Client: The target is a putative zinc-finger domain-containing protein from Candidatus Accumulibacter: MRNCREITRLCSEALERELTLRERVTMRTHLMICLPCRNFRTHLAFLRQAMRRYTEGKSGAGPDDS

The starting antibody Fv, numbered sequentially along each chain, is: VH: QVQLVQSGAEVRKPGASVTVSCKTSGYTFADHPMVWVRQAPGQGLEWMGVINPDDGNPYFAQKFKGRVTLTRDTSTSTVFMELSSLRSDDTAIYYCARALVIEEGDDVSYSLDFWGQGTLVTVSS VL: DIVMTQSPLSLPVTPGEAASISCRSSQSLLEPGGNNLLDWYLQKPGQSPQLLIYLASKRFTGVPHRFSGSGSGTEFTLKISRVEAEDVGVYYCMQNLGLFTFGQGTKVEIK

Computed backbone of the complex, before any changes:
């Protein structure tokens, strides 16, 4: 049986690798019932978005071209 | 083609149990959760539970905890919903529906893209 | 539990007219990626429900363009730009952020 610790680890691994469809389903279904896990995943999603913006900024376009 | 075919209509007395099956075809069974929804005569849709067919883990609406059991048989690609301690207000059409996993950017959602034909369960004395 | 509230519950329309159905959730359905976890379903008379709109605004495969969804957070709208006879039935919104919850349904019928 998966628990919150295993699910939060899986959320963290998603930053470094592509999860399989079954791993994404396991994670998503658990997030529907676990508020702390959902909050953690929300924080990781924000971090991933910030990492993408940093990478795009390094490729020659700053976050504010105006 | 994705198909969800449910078992036939059932009649039960109060206090009994009923099992409705949902046989799937046309997709990889373990890849998508299965949702159960019921609809009493003249009423709206009511979610009952969801099962992940890969590991067999179910989750239930609070109203149905203790009375609903969800199981699956991976060799036949079939999900089973058992409702116990039946009451007359359990008379309803019971649907299975596939939860399509949708990913859009960082967001993941489940949408019920294919539904079974429905199974009428009648509870009467 | 996230409660979904639809209005109106009954909507008689003349063919060719527009129809608008509202859905309100007790909590925001907006996720970090900017998507709202809200679906719309149609149940035609005697049939199983069918998916129309997902992620609040995206049309499912094969759904006519006269159907459009909009809204964010806690307020959502399904619009049918020109109602046809085949559009009669009961429309449900459903959230899938915290398990699953349906609205009460809106019955659309030809007057």
């Amino acid at each position: 049986m998966r628990n919150c610790r295993e699910i939060t680890r899986l959320c963290s691994e998603a930053l470094e690798r592509e999860l399989t469809l079954r791993e994404r389903v396991t994670m998503r279904t658990h997030l529907m019932i676990c508020l702390p896990c959902r909050n953690f995943r929300t924080h990781l999603a924000f971090l991933r978005q910030a990492m993408r913006r940093y990478t795009e900024g390094k490729s020659g376009a700053g976050p504010d071209d105006s | 083609q994705v198909q969800l075919v449910q078992s036939g209509a059932e009649v039960r007395k109060p206090g009994a149990s009923v099992t409705v099956s949902c046989k799937t075809s046309g997709y990889t069974f373990a890849d998508h959760p299965m949702v159960w929804v019921r609809q009493a005569p003249g009423q709206g849709l009511e979610w009952m539970g969801v099962i992940n067919p890969d590991d067999g883990n179910p989750y239930f609406a609070q109203k149905f905890k203790g009375r609903v059991t969800l199981t699956r048989d991976t060799s036949t690609s079939t999900v089973f919903m058992e409702l116990s301690s039946l009451r007359s207000d359990d008379t309803a059409i019971y649907y299975c529906a596939r939860a399509l996993v949708i990913e859009e950017g960082d967001d993941v959602s489940y949408s019920l893209d294919f539904w079974g034909q429905g199974t009428l369960v009648t509870v009467s004395s | 539990d996230i409660v979904m509230t639809q209005s109106p519950l009954s909507l008689p329309v003349t063919p060719g007219e527009a129809a608008s159905i509202s859905c309100r959730s007790s909590q925001s359905l907006l996720e970090p990626g900017g998507n709202n976890l809200l679906d719309w379903y149609l149940q035609k008379p005697g049939q199983s429900p069918q998916l129309l709109i997902y992620l609040a605004s995206k049309r499912f495969t094969g759904v006519p363009h006269r159907f459009s969804g909009s809204g964010s957070g806690t307020e959502f709208t399904l619009k049918i730009s020109r109602v046809e006879a085949e559009d009669v039935g009961v429309y449900y919104c459903m959230q899938n952020l915290g398990l699953f919850t349906f609205g009460q349904g809106t019955k659309v019928e030809i007057k």

Consultant: Every structure and binding effect here is a computed best guess, not a measurement.

Client: The first step is heavy V101I/V108I/Y110I, in CDR-H3. V101 touches target L21, V108 holds target R28, and Y110 contacts target V25, R28, T29 and M32, partly through hydrogen bonds. What happens?

Consultant: The trio is predicted to be helpful and becomes the best design so far. Heavy I101 shifts onto target V25 and R28, I108 adds target R41, and I110 keeps only R28. Isoleucines may suit the greasy stems of these arginines, though no single mutation can take the credit.

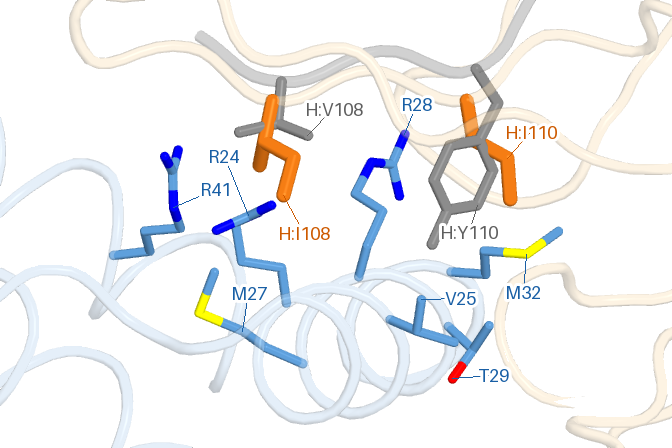
Heavy Y110I and V108I near target R28, M32 and R41, with old side chains gray, new ones orange and target residues blue. Dashes in these pictures mark polar contacts in a single prediction; the text counts only contacts that most of the models share.

Client: What about heavy D54Y/D106G/I110Y? D54 and D106 form salt bridges with target R22 and R48, respectively, and I110 leans on target R28.

Consultant: This is predicted to be harmful and is dropped. Heavy Y110 regains its hydrogen bonds, but both salt bridges vanish, as does heavy W47's contact with target M32. Any of the three could be responsible.

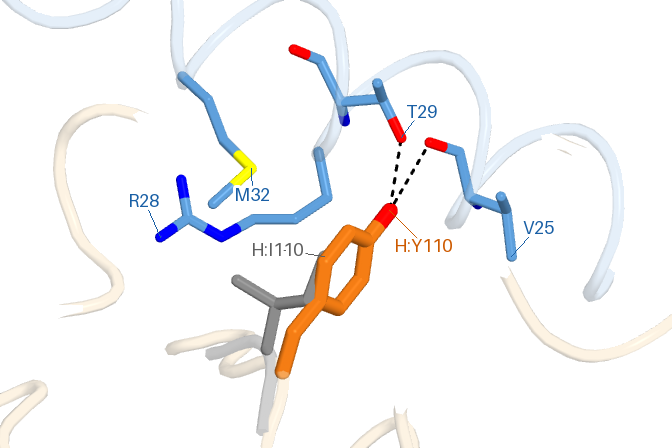
Heavy I110Y beside target V25, R28, T29 and M32.

Client: And heavy Y59Q alone? This CDR-H2 tyrosine covers target M1, T29, H30 and I33, hydrogen-bonding to H30.

Consultant: The prediction is harmful, so tyrosine stays. Glutamine retains only target I33, and probably offers nothing to replace the other contacts.

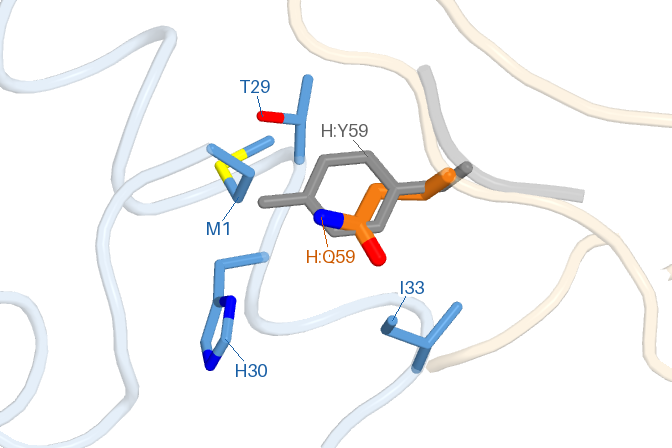
Heavy Y59Q with target M1, T29, H30 and I33.

Client: In CDR-L1, light P32 nestles against target T42, A45 and F46, and its backbone bonds to target Q49. How does P32W fare?

Consultant: It is predicted to be harmful and is set aside. Tryptophan touches only target T42, suggesting that compact proline fits this helical surface better.

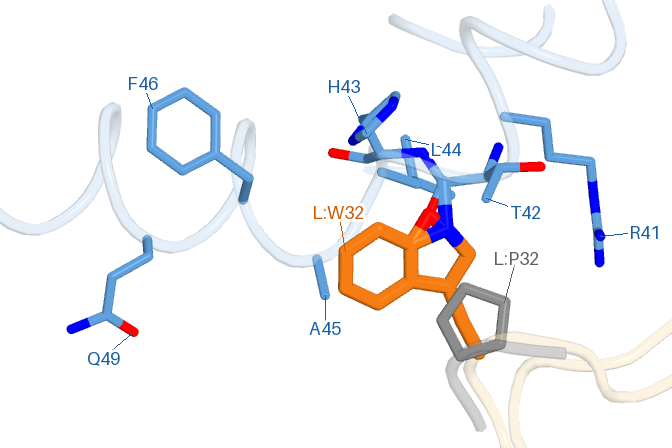
Light P32W near target T42, A45, F46 and Q49.

Client: Take heavy N52D/D106G/I108V. N52 grazes target V25, T26 and T29, D106 binds target R41 and R48, and I108 rests on target R28 and R41.

Consultant: We discard this set, predicted to be very harmful. No reliable binding arrangement emerges, so contacts cannot explain it. Glycine at heavy 106 might cost both charge pairing and loop rigidity.

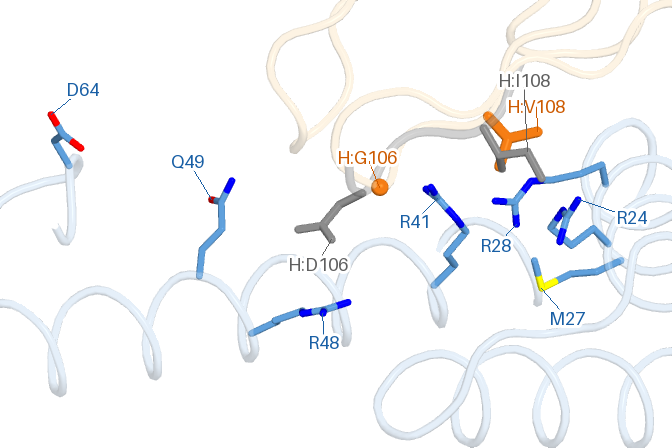
Heavy D106G and I108V around target R28, R41 and R48.

Client: What of heavy P33L/V50S/D106E? P33, in CDR-H1, lies on target V25 and T29, V50 skims target T29 and M32, and D106 pairs with target R48.

Consultant: Together they are predicted to be harmful, and none is kept. Heavy E106 preserves the salt bridge and adds target R52, but L33 loses target V25 and S50 makes no lasting contact. Poorer nonpolar packing is a plausible cause.

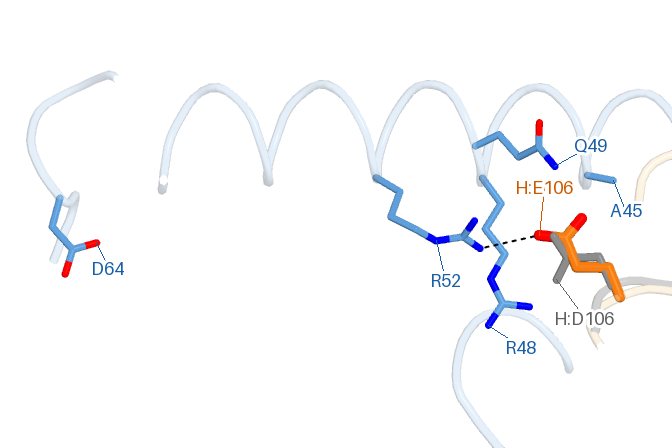
Heavy D106E near target R48, Q49 and R52.

Client: Now heavy P33Y/I108G with light G33L. Heavy P33 meets target V25 and T29, heavy I108 meets target R28 and R41, and light G33 brushes target Q49.

Consultant: The predicted effect is very harmful, so we leave them out. The complex is too uncertain to read. Tyrosine could crowd the target helix, while glycine removes a packing side chain.

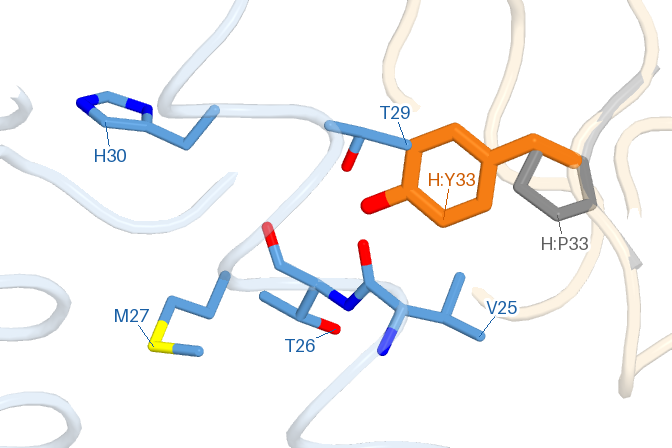
Heavy P33Y, laid onto the earlier design's pose, with target V25, T26 and T29.

Client: How about heavy E103M/D106N/I108K? E103 and D106 pair with target R24 and R48, while I108 sits against target R28 and R41.

Consultant: This too is predicted to be very harmful and is rejected. There is no trustworthy placement, but removing two acids and adding a lysine presumably clashes with such an arginine-rich surface.

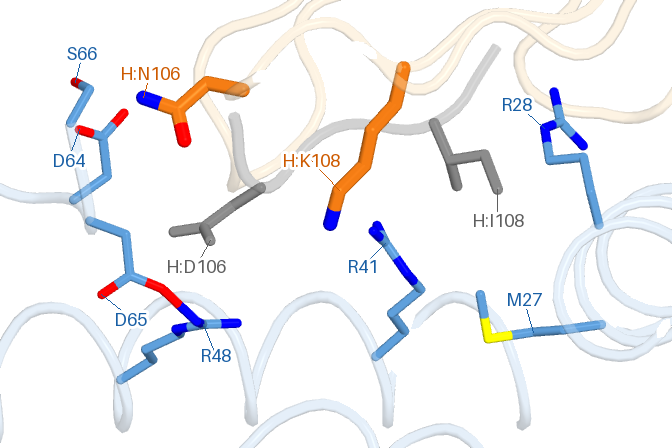
Heavy D106N and I108K, laid onto the earlier design's pose, near target R28, R41 and R48.

Client: And heavy N52I/E103Q with light L37Y? Heavy N52 lies near target T26, heavy E103 pairs with target R24, and light L37 just reaches target R28.

Consultant: They are predicted to be harmful and go no further. The docking is again uncertain. Neutralizing heavy E103 may matter, but the other mutations could too.

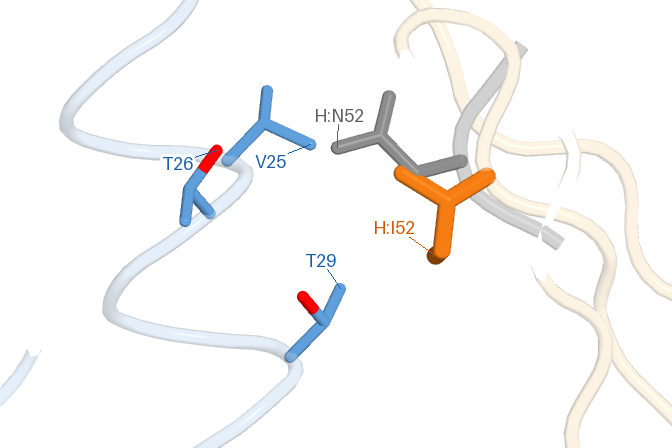
Heavy N52I beside target V25, T26 and T29.

Client: Consider heavy Y59H/S109N/I110F. Y59 spans target M1, T29, H30 and I33, S109 hardly meets target R28, and I110 presses against it.

Consultant: The combination is predicted to be harmless, with no real gain, and is not adopted. Heavy H59 keeps only target I33 and N109 has no stable contact, while F110 spreads over target V25, R28 and M32. That broader packing may offset the losses.

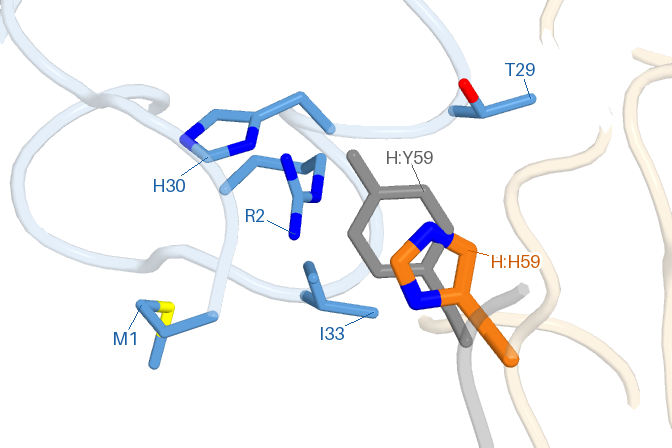
Heavy Y59H with target M1, T29, H30 and I33.

Client: What does heavy D54Y do by itself? The CDR-H2 aspartate touches target R22 and forms a salt bridge with it.

Consultant: It is predicted to be helpful and joins the best design so far. Tyrosine still lies against target R22, and heavy V50 gains target M32, although contacts with target M1 disappear. An aromatic ring may suit this arginine better than a charge does. The second step's setback therefore probably involved its other mutations.

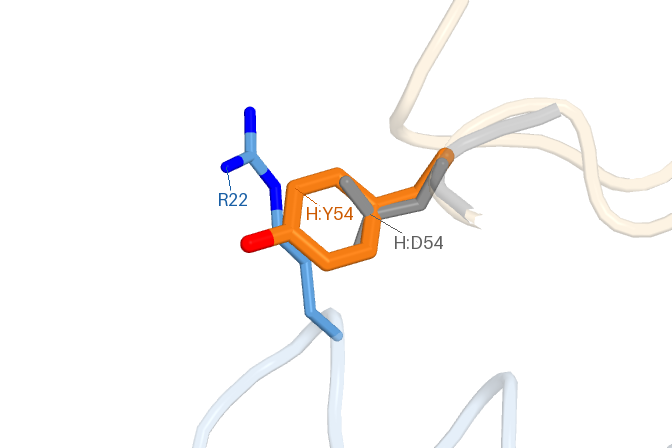
Heavy D54Y next to target R22.

Client: Nearby, heavy N57 now has no consistent target contact. What about N57K?

Consultant: Harmless is the prediction, but without benefit, so asparagine remains. Lysine reaches target M1, and touching that probably mobile chain end seems to add little.

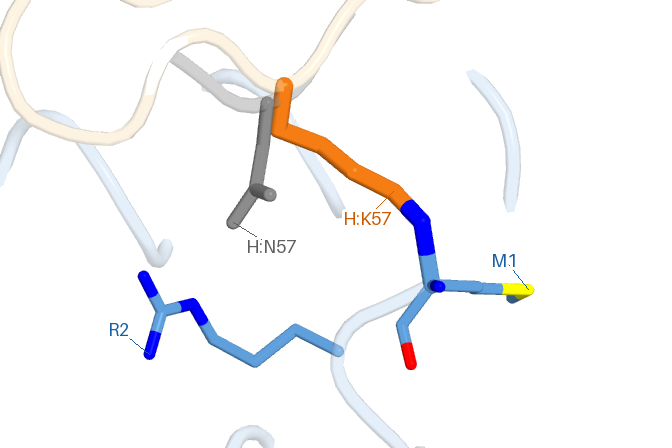
Heavy N57K near target M1 and R2.

Client: How does light K58N/F60Y/L99P do? K58 and F60, in CDR-L2, make no regular target contact. L99, in CDR-L3, touches target I33 and shares a backbone hydrogen bond with target M32.

Consultant: This step is predicted to be helpful, and all three enter the best design so far. Light P99 trades those contacts for packing against target M32, while N58 and Y60 stay clear of the target. Proline may steady the loop, and losing a lysine may ease repulsion, but their contributions cannot be separated.

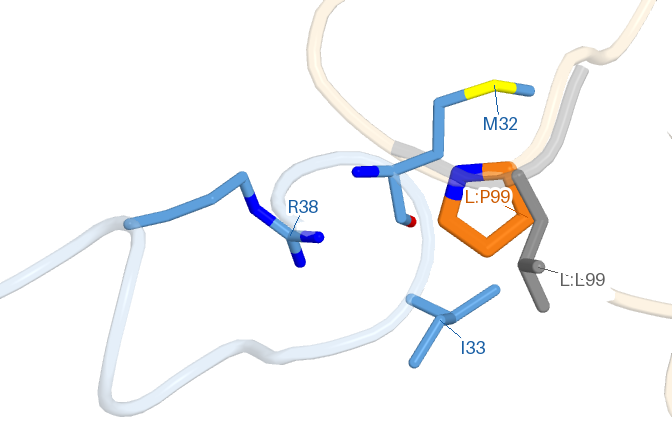
Light L99P with target M32, I33 and R38.

Client: And heavy Y59K? The tyrosine still covers target M1, T29, H30 and I33.

Consultant: It is predicted to be harmless, offering no advantage, so tyrosine is retained. Lysine keeps target I33 and the hydrogen bond to H30. Glutamine lost that bond, which may explain the difference, although histidine was tolerated without it alongside other mutations.

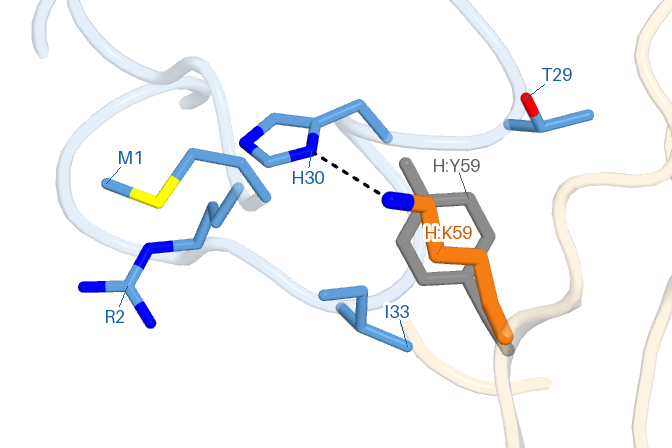
Heavy Y59K near target T29, H30 and I33.

Client: What about heavy D106T/I108F with light G33S? Heavy D106 pairs with target R48 and R52, heavy I108 contacts target R24, M27, R28 and R41, and light G33 grazes target Q49.

Consultant: These are predicted to be harmful and are not kept. Heavy T106 loses both salt bridges, heavy F108 loses target R41, and light S33 changes little. The missing charge is a likely contributor.

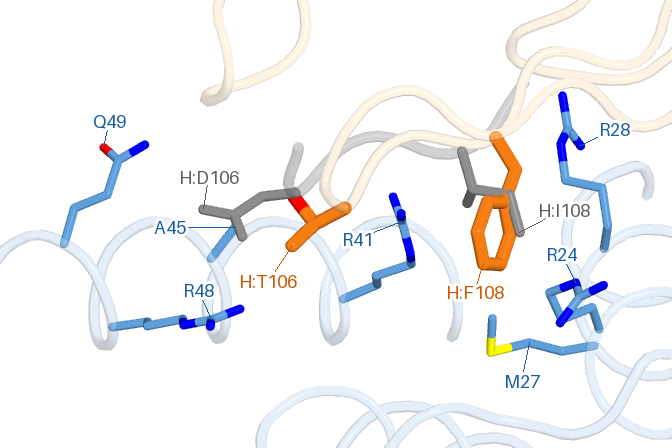
Heavy I108F and D106T among target R24, R28, R41 and R48.

Client: Which design is best overall?

Consultant: The one carrying heavy D54Y/V101I/V108I/Y110I and light K58N/F60Y/L99P. It is predicted to be far better than the start, with moderate confidence in its interface: VH: QVQLVQSGAEVRKPGASVTVSCKTSGYTFADHPMVWVRQAPGQGLEWMGVINPYDGNPYFAQKFKGRVTLTRDTSTSTVFMELSSLRSDDTAIYYCARALIIEEGDDISISLDFWGQGTLVTVSS VL: DIVMTQSPLSLPVTPGEAASISCRSSQSLLEPGGNNLLDWYLQKPGQSPQLLIYLASNRYTGVPHRFSGSGSGTEFTLKISRVEAEDVGVYYCMQNLGPFTFGQGTKVEIK

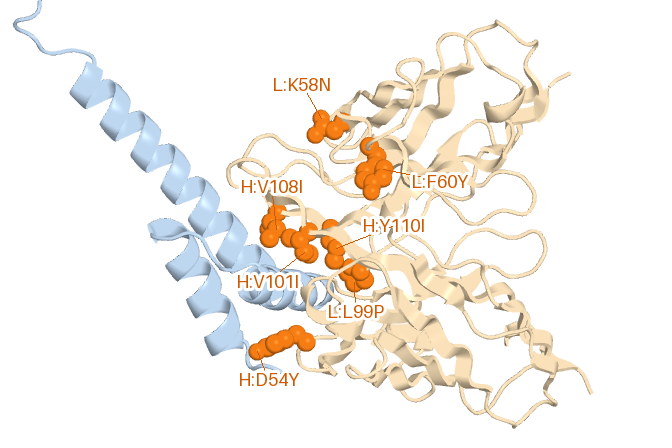
The whole final complex, with the target pale blue, the binder pale orange and side chains that differ from the start as orange spheres.

Client: So what does this target want?

Consultant: The predictions favor nonpolar packing around target V25, R28 and M32, with acids facing neighboring arginines. Isoleucines at heavy 101, 108 and 110 surround target R28, while heavy W47 and V50 and light P99 and F100 gather on target M32. Heavy E103 pairs with target R24, and heavy D106 with target R48 and R52. Every set removing either acid fares worse, though neither is changed alone.

Tyrosine is favored at heavy 54, against target R22, and tyrosine or lysine at heavy 59, reaching target H30 and I33. Compact prolines suit light 32 and probably heavy 33. The predictions discourage bulky replacements for those prolines, glutamine at heavy 59, and combinations that replace heavy I108 or make CDR-H3 more positive.